# Fitting a helical minibinder to a methyltransferase domain

This site asks a binder to cover nonpolar side chains while accommodating the charged groups around them. On the target, a methyltransferase type 12 domain-containing protein from Cytophagales, strands and a loop present aromatic residues and prolines beside helices bearing lysine and arginine. A 64-residue minibinder addresses this surface with two helices.

Target sequence: MKNLKTFTFTIVLCLLGATYAIAQYKSDDWKDRDKWQKVPQLLKAMNIRPGAKVADVGCHQGYMTMHLAKAVGKTGKVYGVDLNTYRLDALKEEAIEQGYNNIVTIKGEENDPLLPTGKLDAIIMIDTYHHILEKPLKYLKKLKKALKPGGRLVIVESIRTYRKQLSRDEQKEKHNLDIGFVRYDFKKVGLIPADFKYPLTRWKNKKEVWVWYLAGVKPKEGSR

Starting binder: MDELIEELLEIYNALSKRMFRVLVNEYDGLSEEDQREFFSLFETVNEIIYNLEVLREERREAKA

In silico complex, binder last:
């Protein structure tokens, strides 16, 4: 009988240690993505601070959403926006497993992210903006409207080096978009291009695939 | 070598920032030919920066 209490205590300690280790990524694909995506530089481009309210537009199953949730902390908030409810449900499950309570999912519309007006410090779109080609300026205006004055929109896209001479529509067909088109769109809607990396990195370390970002700032009141 | 890399990064980053201000403020007023030439130079400068950053990271990893 005397060893039963010691055995039970040891089992509880082992279980506590195991639950601590559960906070890791579910998938080796996300661990590999961390090696090339340059998330710390993207967080800096977004000007992320603890307590910030931010959005991941085109969040998929939540890779970037989890990084944002950690970066903004318990007092911050992350909106994960996607068209696909299966992806959003997977994101919610991952948030629970990692212990995040600061994530809200939004089922957006093809032409409207449905973000709250004037509430966001920053928005990021990774590999998503090139899909919004019929009315990209209208979509950008919706994103700008969601930003606080001085808030940032960060677009992250890729371009293969031998496709840079193609038209915008030809690049879209191949799931690419070069930075010049996004710079132009930002200016057309009154987002001020403020920061960039071109390239930021290579997609999965492939030399011919440039991954870049462009950051645009919503003007502060009276700065126009 | 490490000091040289940092000095070159400082120079090229300053150049890239100045060229980015041209992209924001003046580029759309350039002729189409001048736009192509300027953007090509901007790409070259930024590719140099990226290659220096990769070299710096490789040397740091080799010393770790």
């Amino acid at each position: 009988m005397k060893n039963l209490k010691t055995f039970t205590f040891t089992i509880v300690l082992c279980l506590l240690g195991a639950t601590y280790a559960i906070a890791q990524y579910k998938s080796d694909d996300w661990k590999d993505r961390d090696k090339w995506q340059k998330v710390p530089q993207l967080l800096k481009a977004m000007n992320i601070r603890p307590g910030a309210k931010v959005a991941d537009v085109g969040c998929h199953q939540g890779y970037m959403t989890m990084h944002l949730a950690k970066a903004v902390g318990k007092t911050g908030k992350v909106y994960g926006v996607d068209l696909n409810t299966y992806r959003l449900d997977a994101l919610k499950e991952e948030a629970i497993e990692q212990g995040y309570n600061n994530i809200v999912t939004i089922k957006g519309e093809e032409n409207d992210p449905l973000l709250p007006t004037g509430k966001l410090d920053a928005i990021i779109m990774i590999d998503t903006y090139h899909h919004i080609l019929e009315k990209p300026l209208k979509y950008l205006k919706k994103l700008k409207k969601a930003l606080k004055p001085g808030g940032r929109l960060v677009i992250v896209e890729s371009i293969r080096t031998y496709r840079k001479q193609l038209s915008r529509d030809e690049q879209k067909e191949k799931h690419n978009l070069d930075i010049g088109f996004v710079r132009y769109d930002f200016k057309k809607v009154g987002l001020i291009p403020a920061d960039f990396k071109y390239p930021l990195t290579r997609w999965k370390n492939k030399k011919e695939v440039w991954v870049w970002y462009l950051a645009g700032v919503k003007p502060k009141e009276g700065s126009r | 070598m490490d000091e040289l890399i940092e000095e070159l990064l400082e120079i090229y980053n300053a150049l890239s920032k100045r060229m980015f201000r041209v992209l924001v403020n003046e580029y759309d007023g350039l002729s189409e030919e001048d736009q192509r030439e300027f953007f090509s130079l901007f790409e070259t400068v930024n590719e140099i920066i990226y290659n220096l950053e990769v070299l710096r990271e490789e040397r740091r990893e080799a010393k770790a």

All structures and substitution effects here come from computational prediction rather than measurement. Target residues mentioned below are numbered above 160, and lower numbers belong to the binder.

## 1. Positions 20 and 39

Leucine in place of Phe20, with methionine in place of Phe39, is predicted to destabilize the complex. In the starting design, Phe20 on the first helix rests against the target's Pro193, Ala194, Phe196 and Leu214, while Phe39 on the second meets Tyr198. Both rings are lost, and the variant cannot be placed reliably, so neither loss can be singled out.

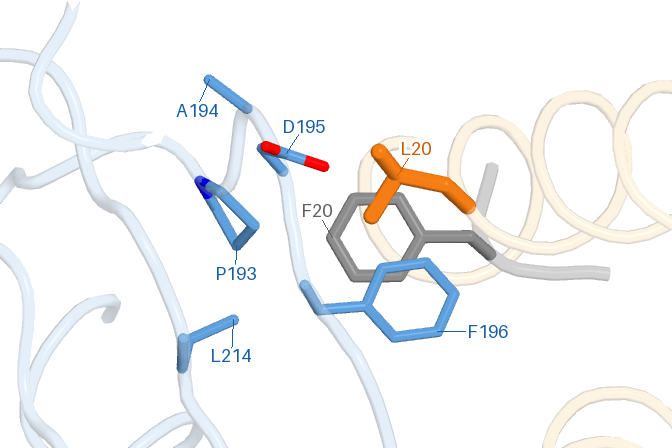
Leucine (orange) in place of Phe20 (gray), with target residues in blue, including Pro193, Phe196 and Leu214. Here and below, any dashes link polar atoms that lie close in one sampled model; a bond that most other predictions lack is treated as absent in the text.

## 2. Positions 46 and 50

With phenylalanine in place of Asn46 and leucine in place of Tyr50, the predicted destabilization is large. Asn46 only grazes the target, whereas Tyr50 lies along its Pro199, Thr201 and Arg202. Crowding at 46 or loss of the flat ring at 50 could be responsible, but the new arrangement is uncertain.

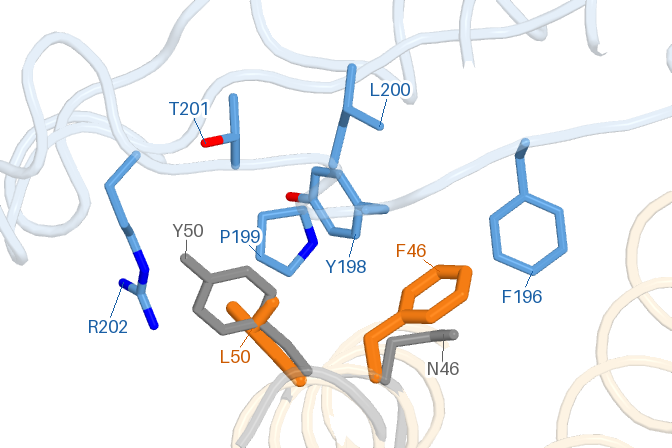
Phenylalanine at 46 and leucine at 50, laid onto the earlier pose near target Phe196 and Tyr198 through Arg202.

## 3. Position 27

Glutamine in place of Tyr27 is predicted to destabilize the complex severely. Tyrosine leans on the target's Arg183, and aromatic rings make good partners for arginine. Glutamine may miss that interaction, although no dependable model shows where it goes.

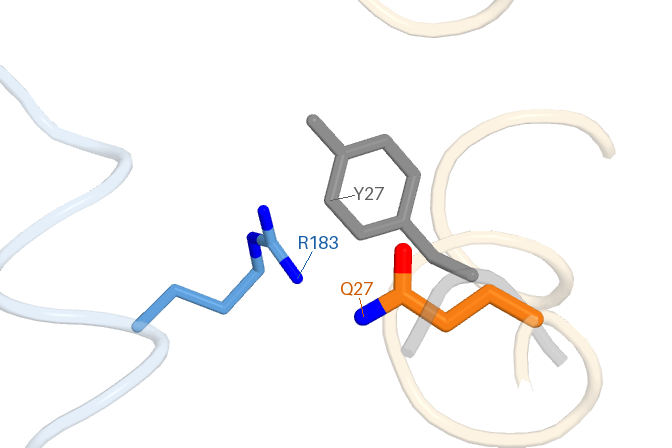
Glutamine in place of Tyr27, with target Arg183.

## 4. Position 23

Alanine in place of Leu23 lowers the predicted stability. Leucine touches the target's Arg183 and shares a backbone hydrogen bond with it. The variant's placement is unresolved, but alanine keeps the same backbone groups, suggesting that side-chain bulk matters.

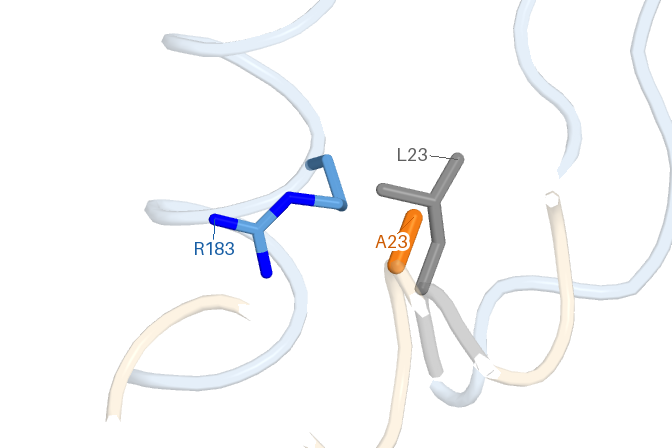
Alanine in place of Leu23, with target Arg183.

## 5. Position 41

Arginine in place of Leu41 is predicted to stabilize the complex, and this variant becomes the running best. Neither side chain, on the second helix, makes sustained contact with the target, so the contacts do not explain the gain. Arginine may simply suit the acidic binder better.

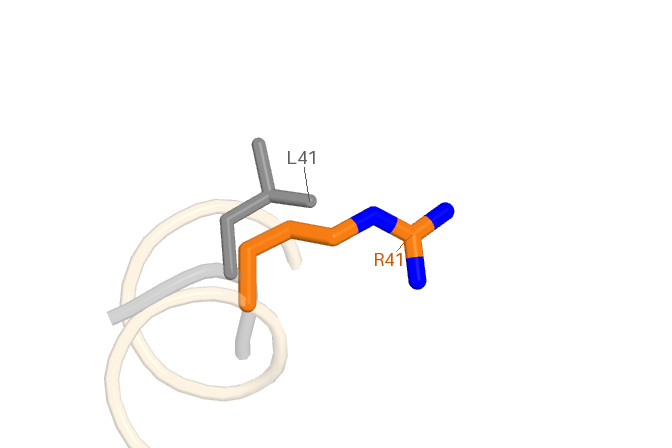
Arginine in place of Leu41, with no target residue close enough to draw.

## 6. Position 20

Histidine in place of Phe20 sharply destabilizes the predicted complex and leaves the binding geometry in doubt. Histidine is aromatic but smaller and more polar, probably a poor match for the greasy patch around the target's Phe196 and Leu214.

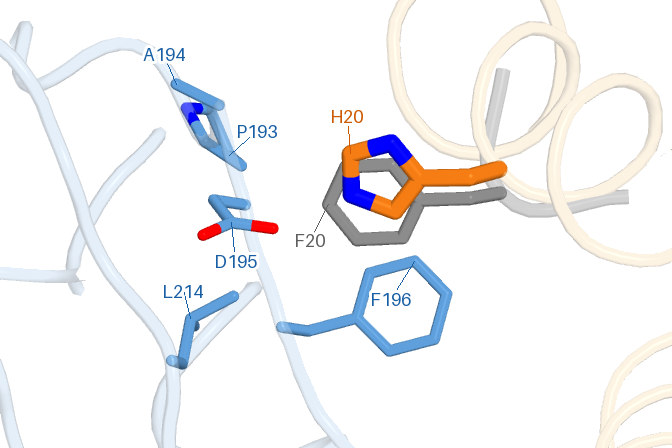
Histidine in place of Phe20, with target Pro193 through Phe196 and Leu214.

## 7. Positions 26 and 49

Glycine in place of Glu26 and valine in place of Ile49 together stabilize the modelled complex, and both pass into the running best. Position 26 has no lasting target contact before or after, and valine brushes the target's Lys197 just as isoleucine does. The source of the gain is unclear.

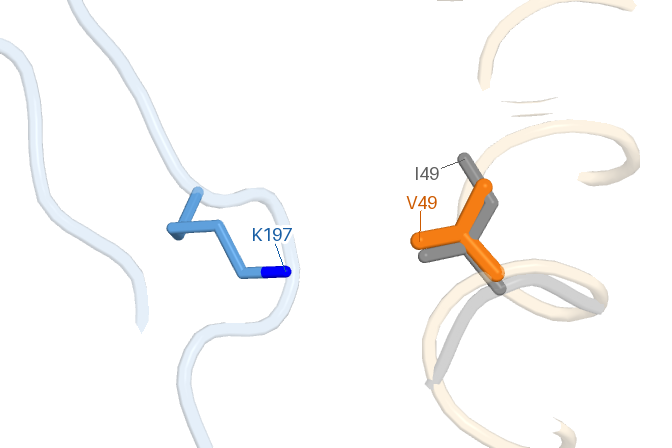
Valine in place of Ile49, with target Lys197.

## 8. Positions 20, 23 and 24

Tyrosine in place of Phe20, glutamate in place of Leu23 and glutamine in place of Val24 are predicted to destabilize the complex greatly. Val24 sits against the target's Pro193, near the patch Phe20 covers, and makes a backbone hydrogen bond to Lys187. Every substitution adds polarity to this face, plausibly making it costlier to bury, though no trustworthy pose emerges.

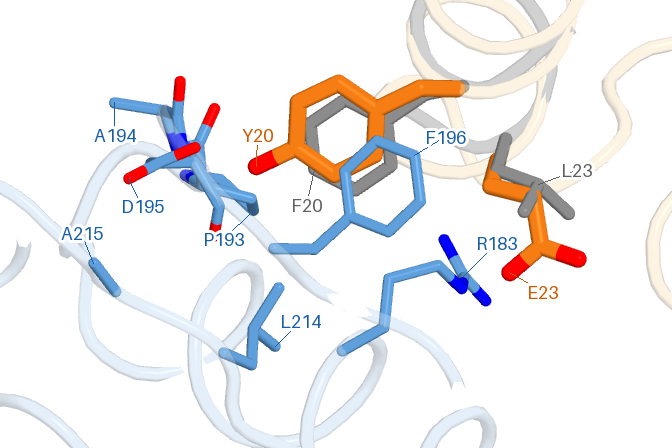
Tyrosine at 20 and glutamate at 23, laid onto the earlier pose near target Arg183, Pro193, Phe196 and Leu214.

## 9. Positions 24, 49 and 53

This variant has alanine in place of Val24, isoleucine in place of Val49 and glutamine in place of Glu53, and its predicted stability falls steeply. Alanine offers the target's Pro193 less surface, and neutral glutamine cannot keep Glu53's salt bridge to Lys197. Isoleucine merely restores the starting residue. With the docking uncertain, their effects remain entangled.

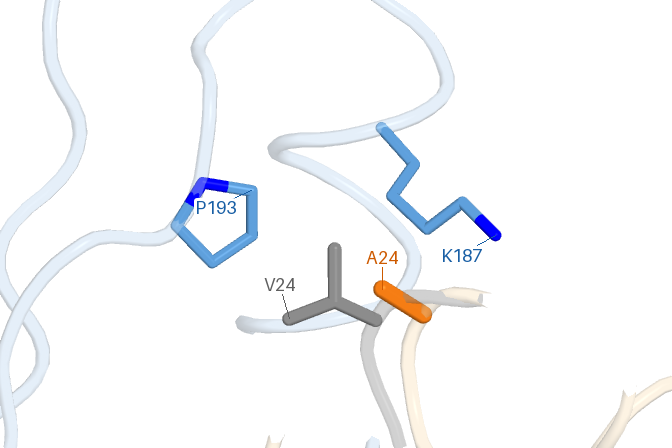
Alanine in place of Val24, laid onto the earlier pose near target Lys187 and Pro193.

## 10. Positions 39 and 43

Methionine in place of Phe39, paired with tyrosine in place of Glu43, is predicted to destabilize the complex. In the running best, Phe39 reaches the target's Ile179, Gly180 and Tyr198, whereas methionine holds no contact. Tyr43 finds Thr161, Lys164 and Trp210 but gives up glutamate's salt bridge to Lys164 and hydrogen bond to Tyr198. Removing the negative charge near Asp178 apparently does not compensate.

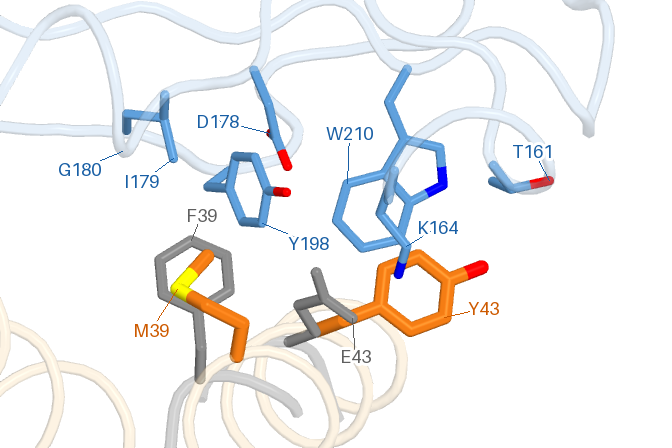
Methionine at 39 and tyrosine at 43, with target residues including Lys164, Ile179, Tyr198 and Trp210.

## 11. Position 20

Isoleucine in place of Phe20 brings a large predicted destabilization, with no well-defined placement. Isoleucine is thoroughly nonpolar, so hydrophobicity alone seems insufficient. The target's patch from Pro193 to Leu214 probably also needs the reach and flatness of a phenyl ring.

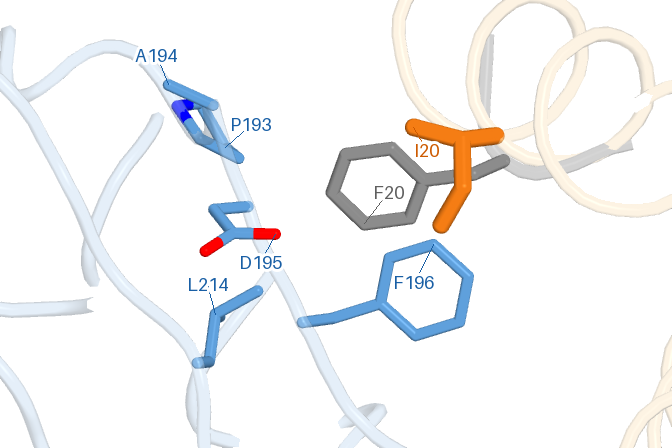
Isoleucine in place of Phe20, laid onto the earlier pose near target Pro193, Phe196 and Leu214.

## 12. Positions 20 and 50

Valine in place of Phe20 and threonine in place of Tyr50 are predicted to destabilize the complex strongly. Short, branched side chains would struggle to cover either Phe20's patch or the target stretch from Pro199 to Arg202 beneath Tyr50. The model is too uncertain to show what survives.

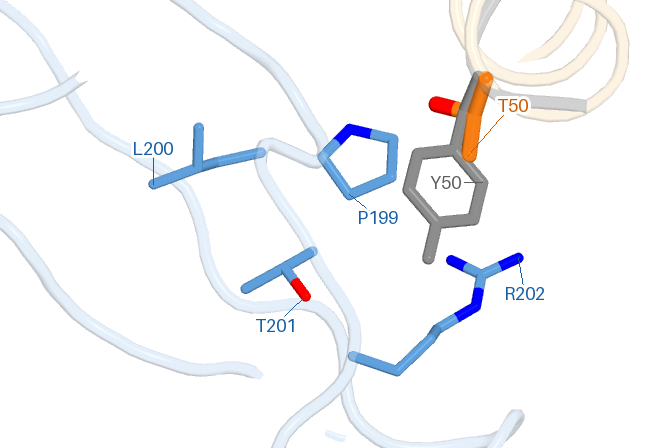
Threonine in place of Tyr50, laid onto the earlier pose near target Pro199 through Arg202.

## 13. Positions 27 and 47

With tryptophan in place of Tyr27 and phenylalanine in place of Glu47, the complex is predicted to be far less stable. Trp27 engages the target's Arg183 more fully than tyrosine now does, and Phe47 meets Pro199 and Trp210. However, the salt bridges from Glu47 to Arg202 and from Asp28 to Arg183 disappear, as do contacts made by Phe39 and Phe42. The added aromatic surface seems a poor trade.

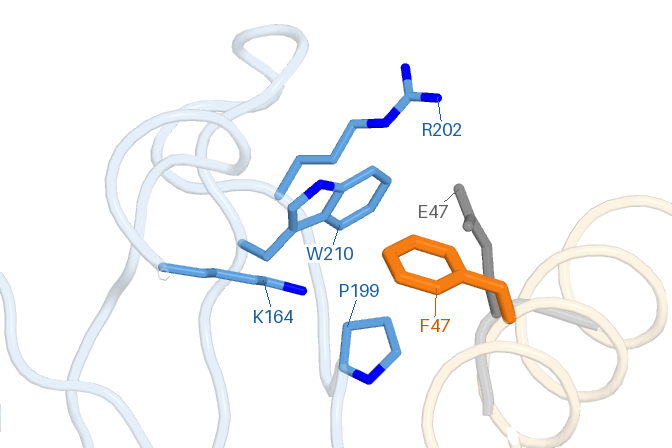
Phenylalanine in place of Glu47, with target Lys164, Pro199, Arg202 and Trp210.

## 14. Positions 47 and 50

Tyrosine in place of Glu47 and valine in place of Tyr50 greatly destabilize the computed complex. Tyr47 touches the target's Thr161 and Trp210 but forfeits the Arg202 salt bridge. Val50 keeps Pro199 and gains Trp210 while releasing Leu200 through Arg202. Losing hold of that strand may explain the result.

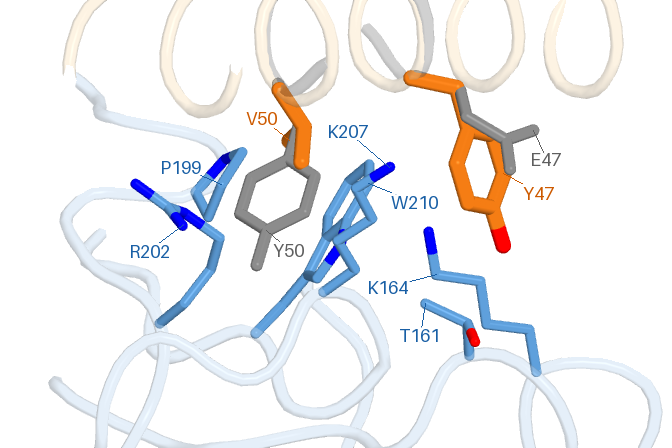
Tyrosine at 47 and valine at 50, with the old binder laid onto the new pose near target Thr161, Pro199, Arg202 and Trp210.

## 15. Position 39

Leucine in place of Phe39 is predicted to destabilize the complex. Like methionine, it fails to keep the contacts with the target's Ile179, Gly180 and Tyr198, and Glu43 loses its hydrogen bond to Tyr198 as well. This single substitution suggests that a ring at 39 helps organize its neighborhood.

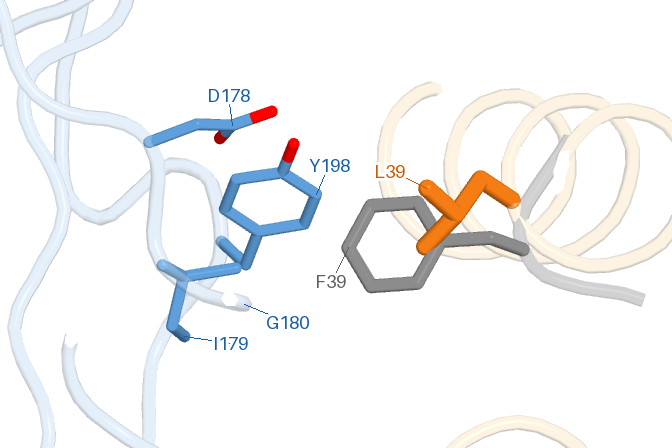
Leucine in place of Phe39, with target Asp178 through Gly180 and Tyr198.

## 16. Positions 28, 47 and 51

Asparagine in place of Asp28, leucine in place of Glu47 and valine in place of Asn51 cause a major predicted destabilization. Asp28 pairs with the target's Arg183 and Lys187, and Glu47 with Arg202, which Asn51 only skims. Removing acids opposite these basic residues is a likely cause, though the variant's orientation is undetermined.

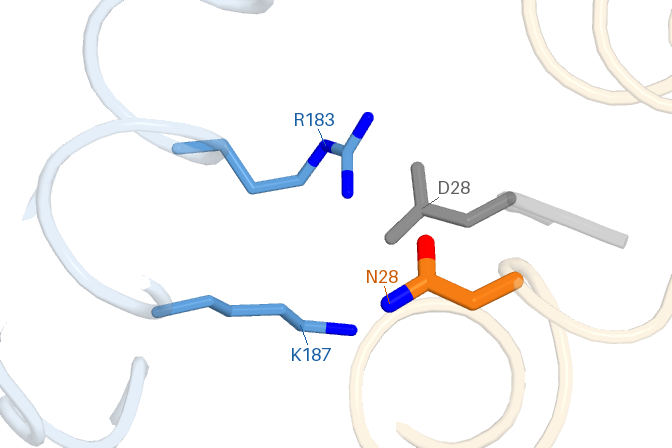
Asparagine in place of Asp28, with target Arg183 and Lys187.

## 17. Positions 23, 39 and 50

Tryptophan in place of Leu23, tyrosine in place of Phe39 and phenylalanine in place of Tyr50 are predicted to stabilize the complex, and all are kept. Trp23 retains the backbone hydrogen bond to the target's Arg183 and spreads over its side chain, Ile179 and Gly180. Tyr39 relinquishes those last two and hydrogen-bonds to Tyr198. Phe50 preserves tyrosine's contacts, suggesting that the hydroxyl is dispensable. Elsewhere, Phe20 gains Asp195 and Asn46 gains Phe196, while Phe42 loses Tyr198. No single substitution can be credited.

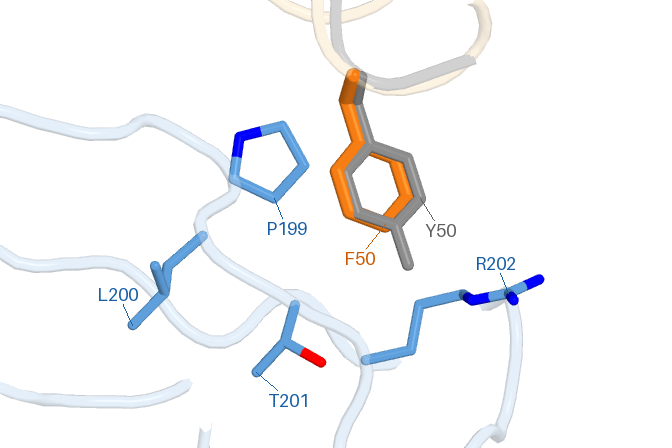
Phenylalanine in place of Tyr50, with target Pro199 through Arg202.

## What this target asks of a binder

The best design is variant 17, which carries Trp23, Gly26, Tyr39, Arg41, Val49 and Phe50. Its interface is confidently modelled, and its complex is predicted to be far more stable than the starting one.

Final binder: MDELIEELLEIYNALSKRMFRVWVNGYDGLSEEDQREFYSRFETVNEIVFNLEVLREERREAKA

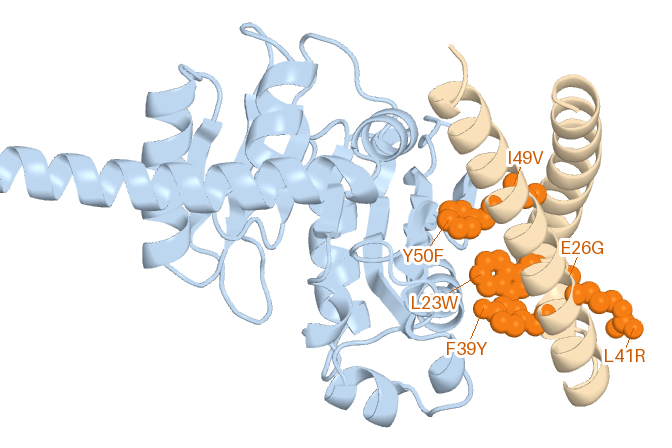
The final complex, with the target pale blue, the binder pale orange and side chains that differ from the start as orange spheres.

The predictions favor phenylalanine at binder position 20, over the target's patch around Pro193 and Phe196, flanked by a bulky hydrophobic residue at 23 and valine at 24. They favor aromatic rings at 39, beside Tyr198, and at 50, along Pro199 to Arg202, with Phe42 against Phe196. Tyrosine is worth keeping at 27, although it is not among the final contacts.

Acids appear to suit the surrounding charges: Asp28 with Arg183 and Lys187, Glu43 with Lys164, Glu53 with Lys197, and Glu47, which meets Trp210 and in some models Arg202. The evidence for these, as for positions 24 and 50, comes from combined substitutions. The predictions argue against aliphatic or polar replacements for Phe20, shrinking position 23, removing the rings at 39 and 50, and trading the acids for uncharged side chains.